Researcher: The target is the iron-sulfur cluster assembly SufBD family protein PH0883 from Pyrococcus horikoshii.

Target sequence: MLLNGEDGSMTIKINHVKEYEALVEIYKKEGLDTSLFGNRIAAIIISGDKIIGLNSVPGVKIRGEEVENGVKADIEIADNVKLPFPIHLCTGYLRSEGYQKVIFNIKIGKNSIVKFTSHCIFPYAKDFSHEALTSIKVGENSWVSYEDEHIHGEGVRMISKTEIELNKNARYTGKFSLTKHRAKELKLEMIANLGERSVLELESKVKAVKDDSVEVREVAYLKGAYSRANLKSTVIAFDEARANVVNEAYGFGDYAKGHVECHEIVKGNADVQTVPLLRVKNDKAELTHEASIGRINEAQLMQLMAKGLTDEEATELIIRGLLGEY

Starting nanobody, numbered sequentially: EVQLVESGGGLVQPGGSLTLSCAASGFTFSSYALGWYRQAPGKKRELVAGITSGGTTVYMDSVKGRFTISRDNAKNSVYLQMNSLRAEDTAVYYCAAKLWFRPGWDYWGQGTLVTVSS

Modeller: All structures and binding changes here are computed predictions, unconfirmed by measurement.

Researcher: The first step gives the binder phenylalanine in place of Val58 in CDR2 and tyrosine in place of Trp105 in CDR3. What happens?

Modeller: Val58 lies against target Met302, Gln303 and Ala306, and Trp105 against Met302 and Met305. The pair is predicted to be damaging, so the starting design remains the parent sequence. No reliable pose emerges to show which substitution is responsible.

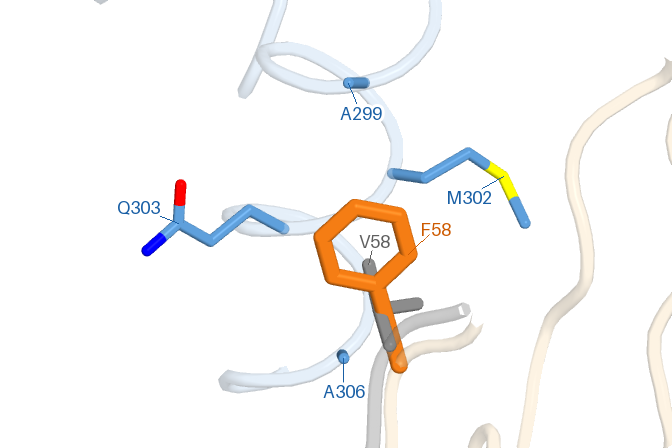
Phenylalanine (orange) in place of binder Val58 (gray), with target Ala299, Met302, Gln303 and Ala306 (blue). Only one of the repeated predictions is pictured each time, with dashes for its possible hydrogen bonds; the discussion ignores those that don't recur across predictions.

Researcher: What about tyrosine in place of Trp100 and lysine in place of Pro103, both in CDR3?

Modeller: Trp100 contacts target Lys267, Ile296 and Glu298, while Pro103 grazes Asp311 and Glu312. This step is predicted to be damaging and is dropped. Tyr100 hydrogen-bonds to the target's Gly268 backbone but loses Ile296, and Lys103 meets Glu312 without a salt bridge. The smaller ring or the loss of proline's rigidity could be responsible.

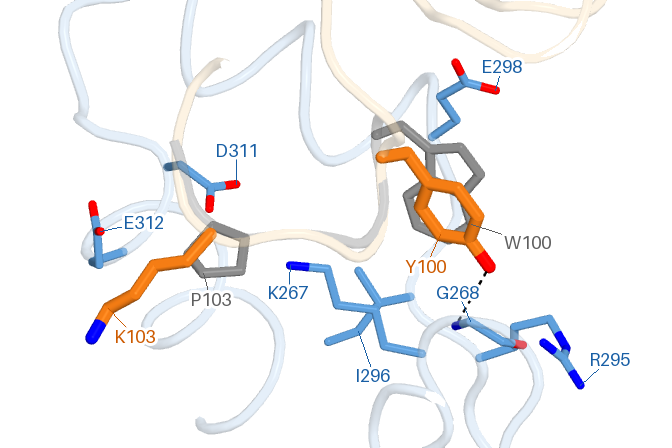
Tyrosine in place of Trp100 and lysine in place of Pro103, with target Lys267, Gly268, Ile296, Glu298 and Glu312.

Researcher: And serine in place of Ala33 in CDR1, with tyrosine in place of Phe101 in CDR3?

Modeller: Ala33 touches target Met302, and Phe101 rests on Lys267 and Gly268. Predicted to be advantageous, this becomes the parent sequence. Those contacts persist, and Ser33 adds a hydrogen bond to target Glu298. A hydroxyl plausibly suits that carboxylate, though neither substitution is tested alone.

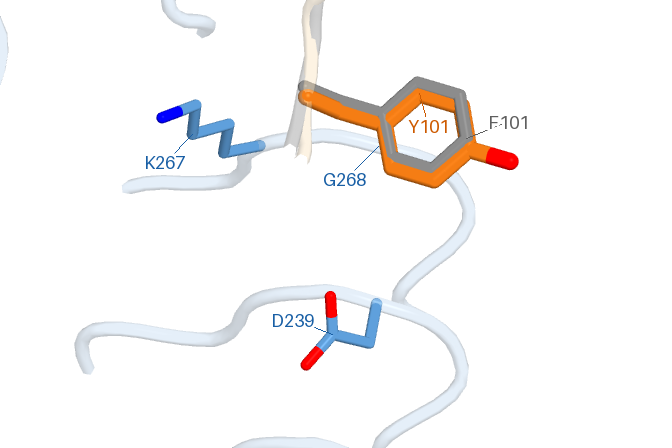
Tyrosine in place of Phe101, with target Asp239, Lys267 and Gly268.

Researcher: Suppose the binder takes asparagine in place of Gly50, histidine in place of Trp100 and arginine in place of Gly104?

Modeller: Gly50, in CDR2, brushes target Met302. Trp100 covers Lys267, Gly268, Ile296 and Glu298, and Gly104's backbone hydrogen-bonds to Asp311. The combination is predicted to be severely damaging and is discarded. Without a dependable pose, crowding where the glycines were is only a guess.

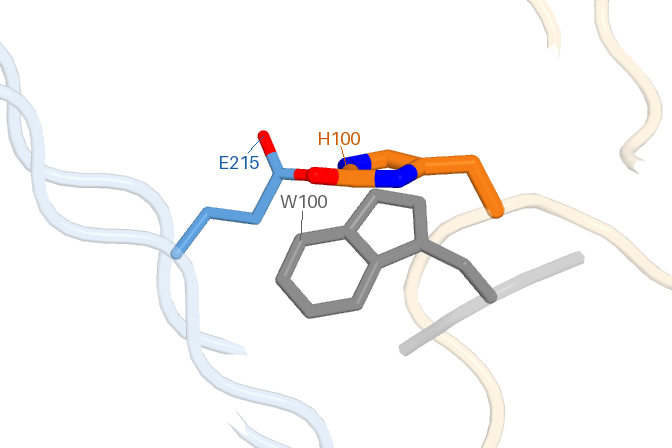
Histidine in place of Trp100, with the old binder overlaid on the new pose and target Glu215 drawn.

Researcher: How does the binder fare with alanine in place of Ser33 and histidine in place of Tyr101?

Modeller: Ser33 bonds to target Glu298 and touches Met302; Tyr101 lies on Lys267 and Gly268. The parent sequence stays, as this is predicted to be damaging. Ala33 keeps only Met302, and His101 scarcely reaches Lys267. Both the lost bond and the reduced ring contact may matter.

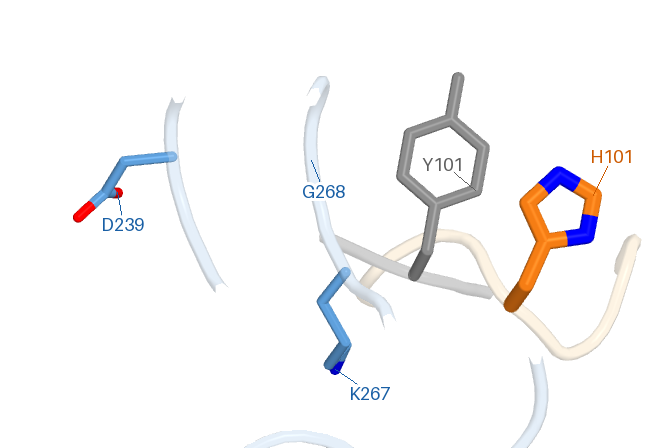
Histidine in place of Tyr101, with target Asp239, Lys267 and Gly268.

Researcher: What about aspartate in place of both Trp100 and Tyr101 in CDR3?

Modeller: Both rings contact target Lys267 and Gly268, with Trp100 also reaching Ile296 and Glu298. The swap is predicted to be damaging and is not kept. Asp100 touches only Glu298, while Asp101 gains a backbone hydrogen bond with target Asp239 but sits near its negative charge. Binder Ser33 and Ser53 each lose a hydrogen bond to Glu298. Lost packing and repulsion probably outweigh a new salt bridge from binder Lys98 to Glu298.

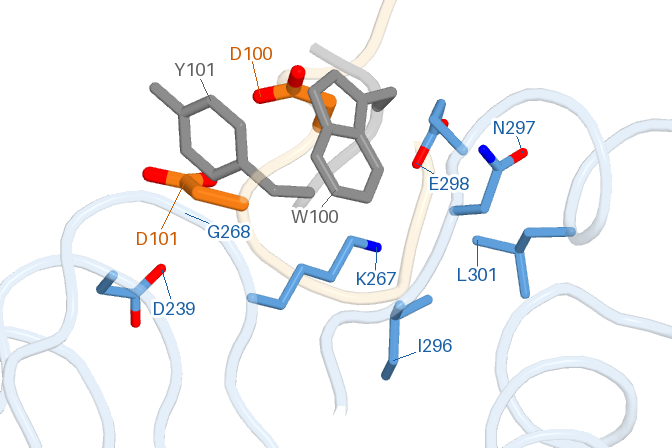
Aspartate in place of Trp100 and Tyr101, with target Asp239, Lys267, Gly268, Ile296 and Glu298.

Researcher: Next the binder gets threonine in place of Ser33, arginine in place of Ser53 and glutamate in place of Lys64. What follows?

Modeller: Both serines hydrogen-bond to target Glu298, and Ser33 also touches Met302. Framework Lys64 has no lasting contact. This step is predicted to be advantageous, and all three carry forward. Thr33 preserves serine's contacts, and Glu64 stays off the target. Arg53, in CDR2, keeps a backbone bond to Glu298 and adds packing and a salt bridge, so charge pairing likely contributes.

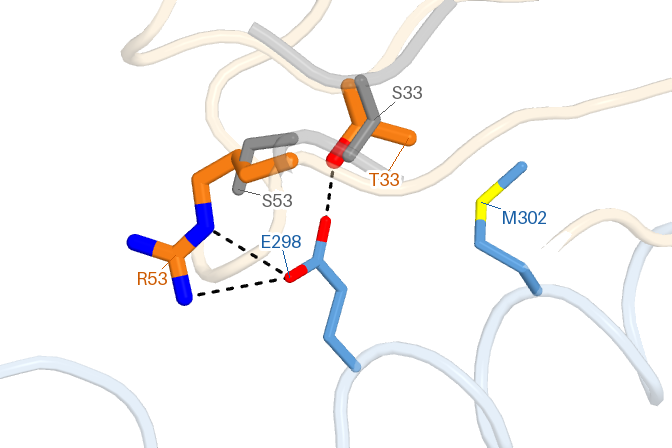
Threonine in place of Ser33 and arginine in place of Ser53, with target Glu298 and Met302.

Researcher: And serine in place of binder Arg53 alone?

Modeller: Arg53 holds target Glu298 through backbone, packing and charge. Reverting is predicted to be slightly damaging, so arginine stays. Ser53 still hydrogen-bonds to Glu298, which may explain why losing the salt bridge costs little.

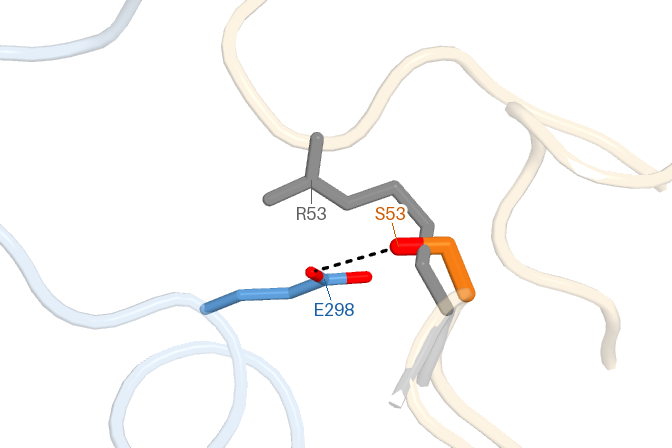
Serine in place of Arg53, with target Glu298.

Researcher: What of serine in place of binder Thr33, plus isoleucine in place of Leu99 and asparagine in place of Gly104 in CDR3?

Modeller: Thr33 contacts target Glu298 and Met302, Leu99 has no stable target partner, and Gly104's backbone bonds to Asp311. The trio is predicted to be advantageous and forms the new parent sequence. Ser33 keeps only the Glu298 bond, and neither Ile99 nor Asn104 steadily touches the target. However, binder Lys98 now packs against Met305 and Asp311, and Trp100 reaches Leu301, although Trp105 leaves Met302. The gain may come from CDR3 settling differently.

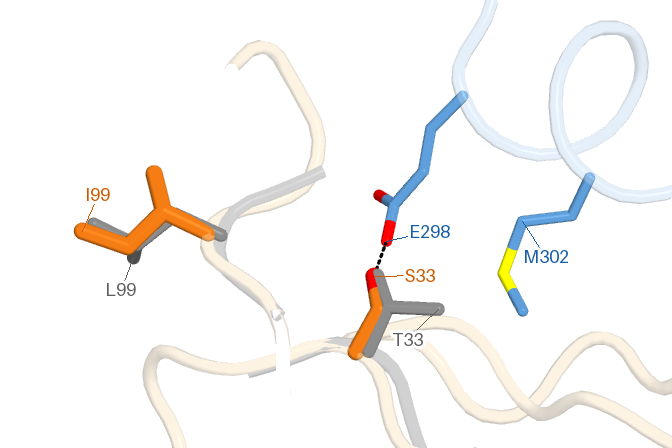
Serine in place of Thr33 and isoleucine in place of Leu99, with target Glu298 and Met302.

Researcher: Then lysine in place of Ser31 and threonine in place of Ser33 in CDR1, with leucine in place of Ile99?

Modeller: Of these, only Ser33 engages the target, at Glu298. The result is predicted to be damaging and is set aside. Thr33 keeps that bond and adds Met302, but Lys98's new packing and Trp100's contact with Leu301 disappear, suggesting an indirect effect on CDR3.

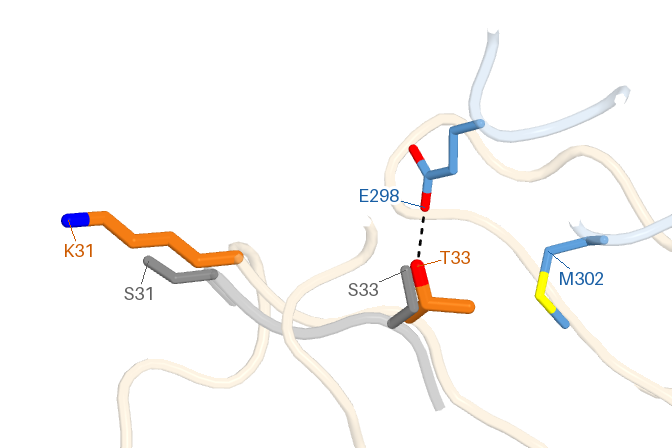
Threonine in place of Ser33 and lysine in place of Ser31, with target Glu298 and Met302.

Researcher: What if the binder takes just lysine in place of Ser31 and threonine in place of Ser33?

Modeller: Again, Ser31 lacks a steady contact and Ser33 bonds to target Glu298. This pair is predicted to be tolerated, leaving the parent sequence unchanged. Thr33 adds Met302, Lys31 finds no partner, and the Leu301 contact survives. Only position 99 differs from the previous step, so leucine accounts for that setback, perhaps by altering the loop's shape.

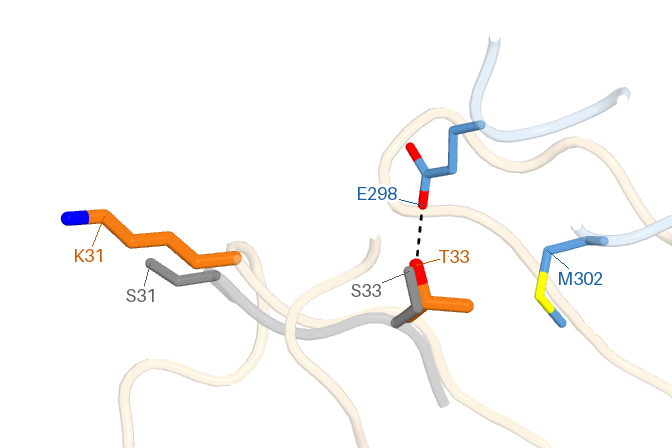
Threonine in place of Ser33 and lysine in place of Ser31, shown with target Glu298 and Met302.

Researcher: And those same two substitutions plus glycine in place of binder Asn104?

Modeller: Ser33 has its bond to target Glu298, while Ser31 and Asn104 have no regular contact. Predicted to be tolerated but no better, this is not adopted. Gly104 regains its backbone bond to target Asp311, while binder Lys98 loses packing on Met305 and Asp311. These effects may cancel.

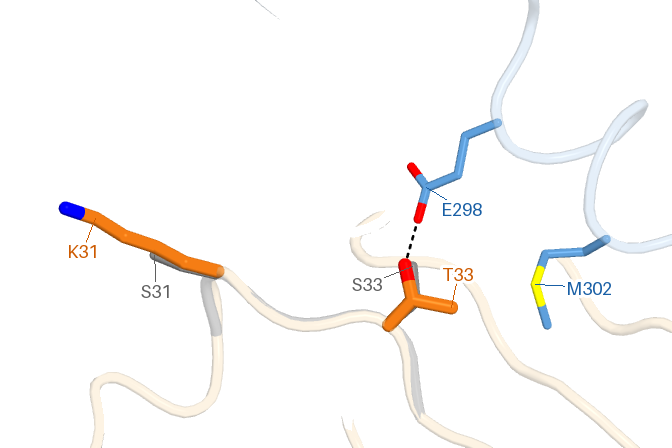
Lysine in place of Ser31 and threonine in place of Ser33, with target Glu298 and Met302.

Researcher: How about leucine in place of Ile99 with glycine in place of Asn104?

Modeller: Neither existing CDR3 residue consistently touches the target. The change is predicted to be damaging, so the parent sequence stands. Gly104 bonds to target Asp311, but binder Lys98 loses its packing there and Trp100 loses Leu301. Both returns to leucine remove the Leu301 contact, suggesting that position 99 helps place its neighbor.

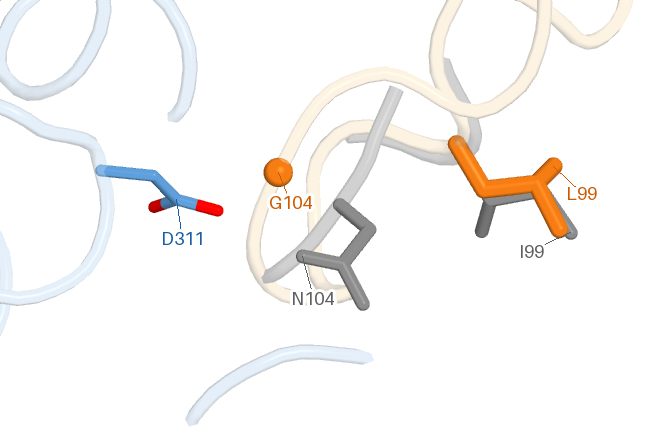
Glycine in place of Asn104 and leucine in place of Ile99, with target Asp311.

Researcher: And lysine in place of Ser31 with valine in place of Ile99?

Modeller: Both binder positions lack stable target contacts. This is predicted to be tolerated, with no gain to carry forward. Neither new residue engages the target, and binder Lys98 loses its packing on Asp311, but the Leu301 contact remains. Valine, like isoleucine, branches at the beta carbon and may support a similar backbone shape.

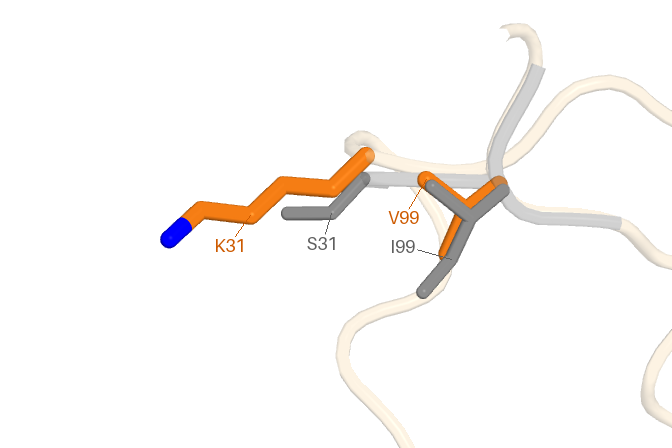
Lysine in place of Ser31 and valine in place of Ile99, with no target residue close enough to draw.

Researcher: Which design is best overall?

Modeller: The one from the ninth step, carrying Ser33, Arg53, Glu64, Ile99, Tyr101 and Asn104. It is predicted to be far better than the start, with moderate confidence in its interface.

Final sequence: EVQLVESGGGLVQPGGSLTLSCAASGFTFSSYSLGWYRQAPGKKRELVAGITRGGTTVYMDSVEGRFTISRDNAKNSVYLQMNSLRAEDTAVYYCAAKIWYRPNWDYWGQGTLVTVSS

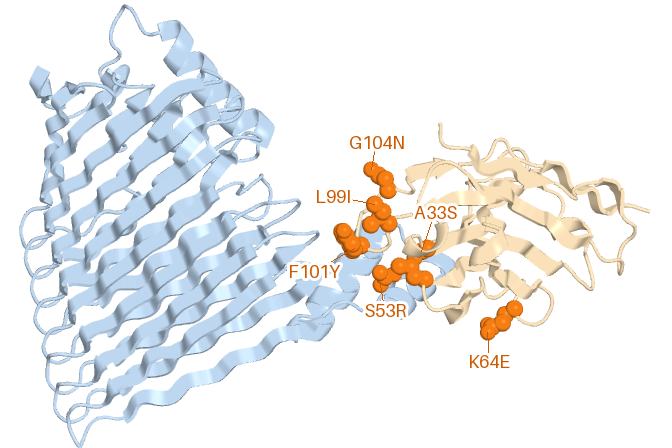
The final complex, with the target pale blue, the binder pale orange and side chains differing from the start as orange spheres.

Researcher: What does this target want from a binder?

Modeller: The predictions favor surrounding target Glu298 with a small hydroxyl side chain at binder position 33 and, by a slight margin, arginine at 53. They favor large aromatics at 100 and 101, with tryptophan reaching Ile296 and Leu301 and tyrosine covering Lys267 and Gly268. A beta-branched residue at 99 seems to support this indirectly.

In the final model, binder Leu47, Thr52, Thr56, Val58 and Trp105 line the target helix from Glu298 to Ala306. Binder Asp61, Lys98 and Arg102 form salt bridges with Lys307, Asp311 and Glu240 respectively, though no step tests them. Lysine at 31 and glycine at 104 appear acceptable.

The predictions argue against leucine at 99. They also disfavor smaller or acidic residues at 100 and 101, phenylalanine at 58 with tyrosine at 105, and asparagine at 50 with arginine at 104, although those warnings rest on combined substitutions.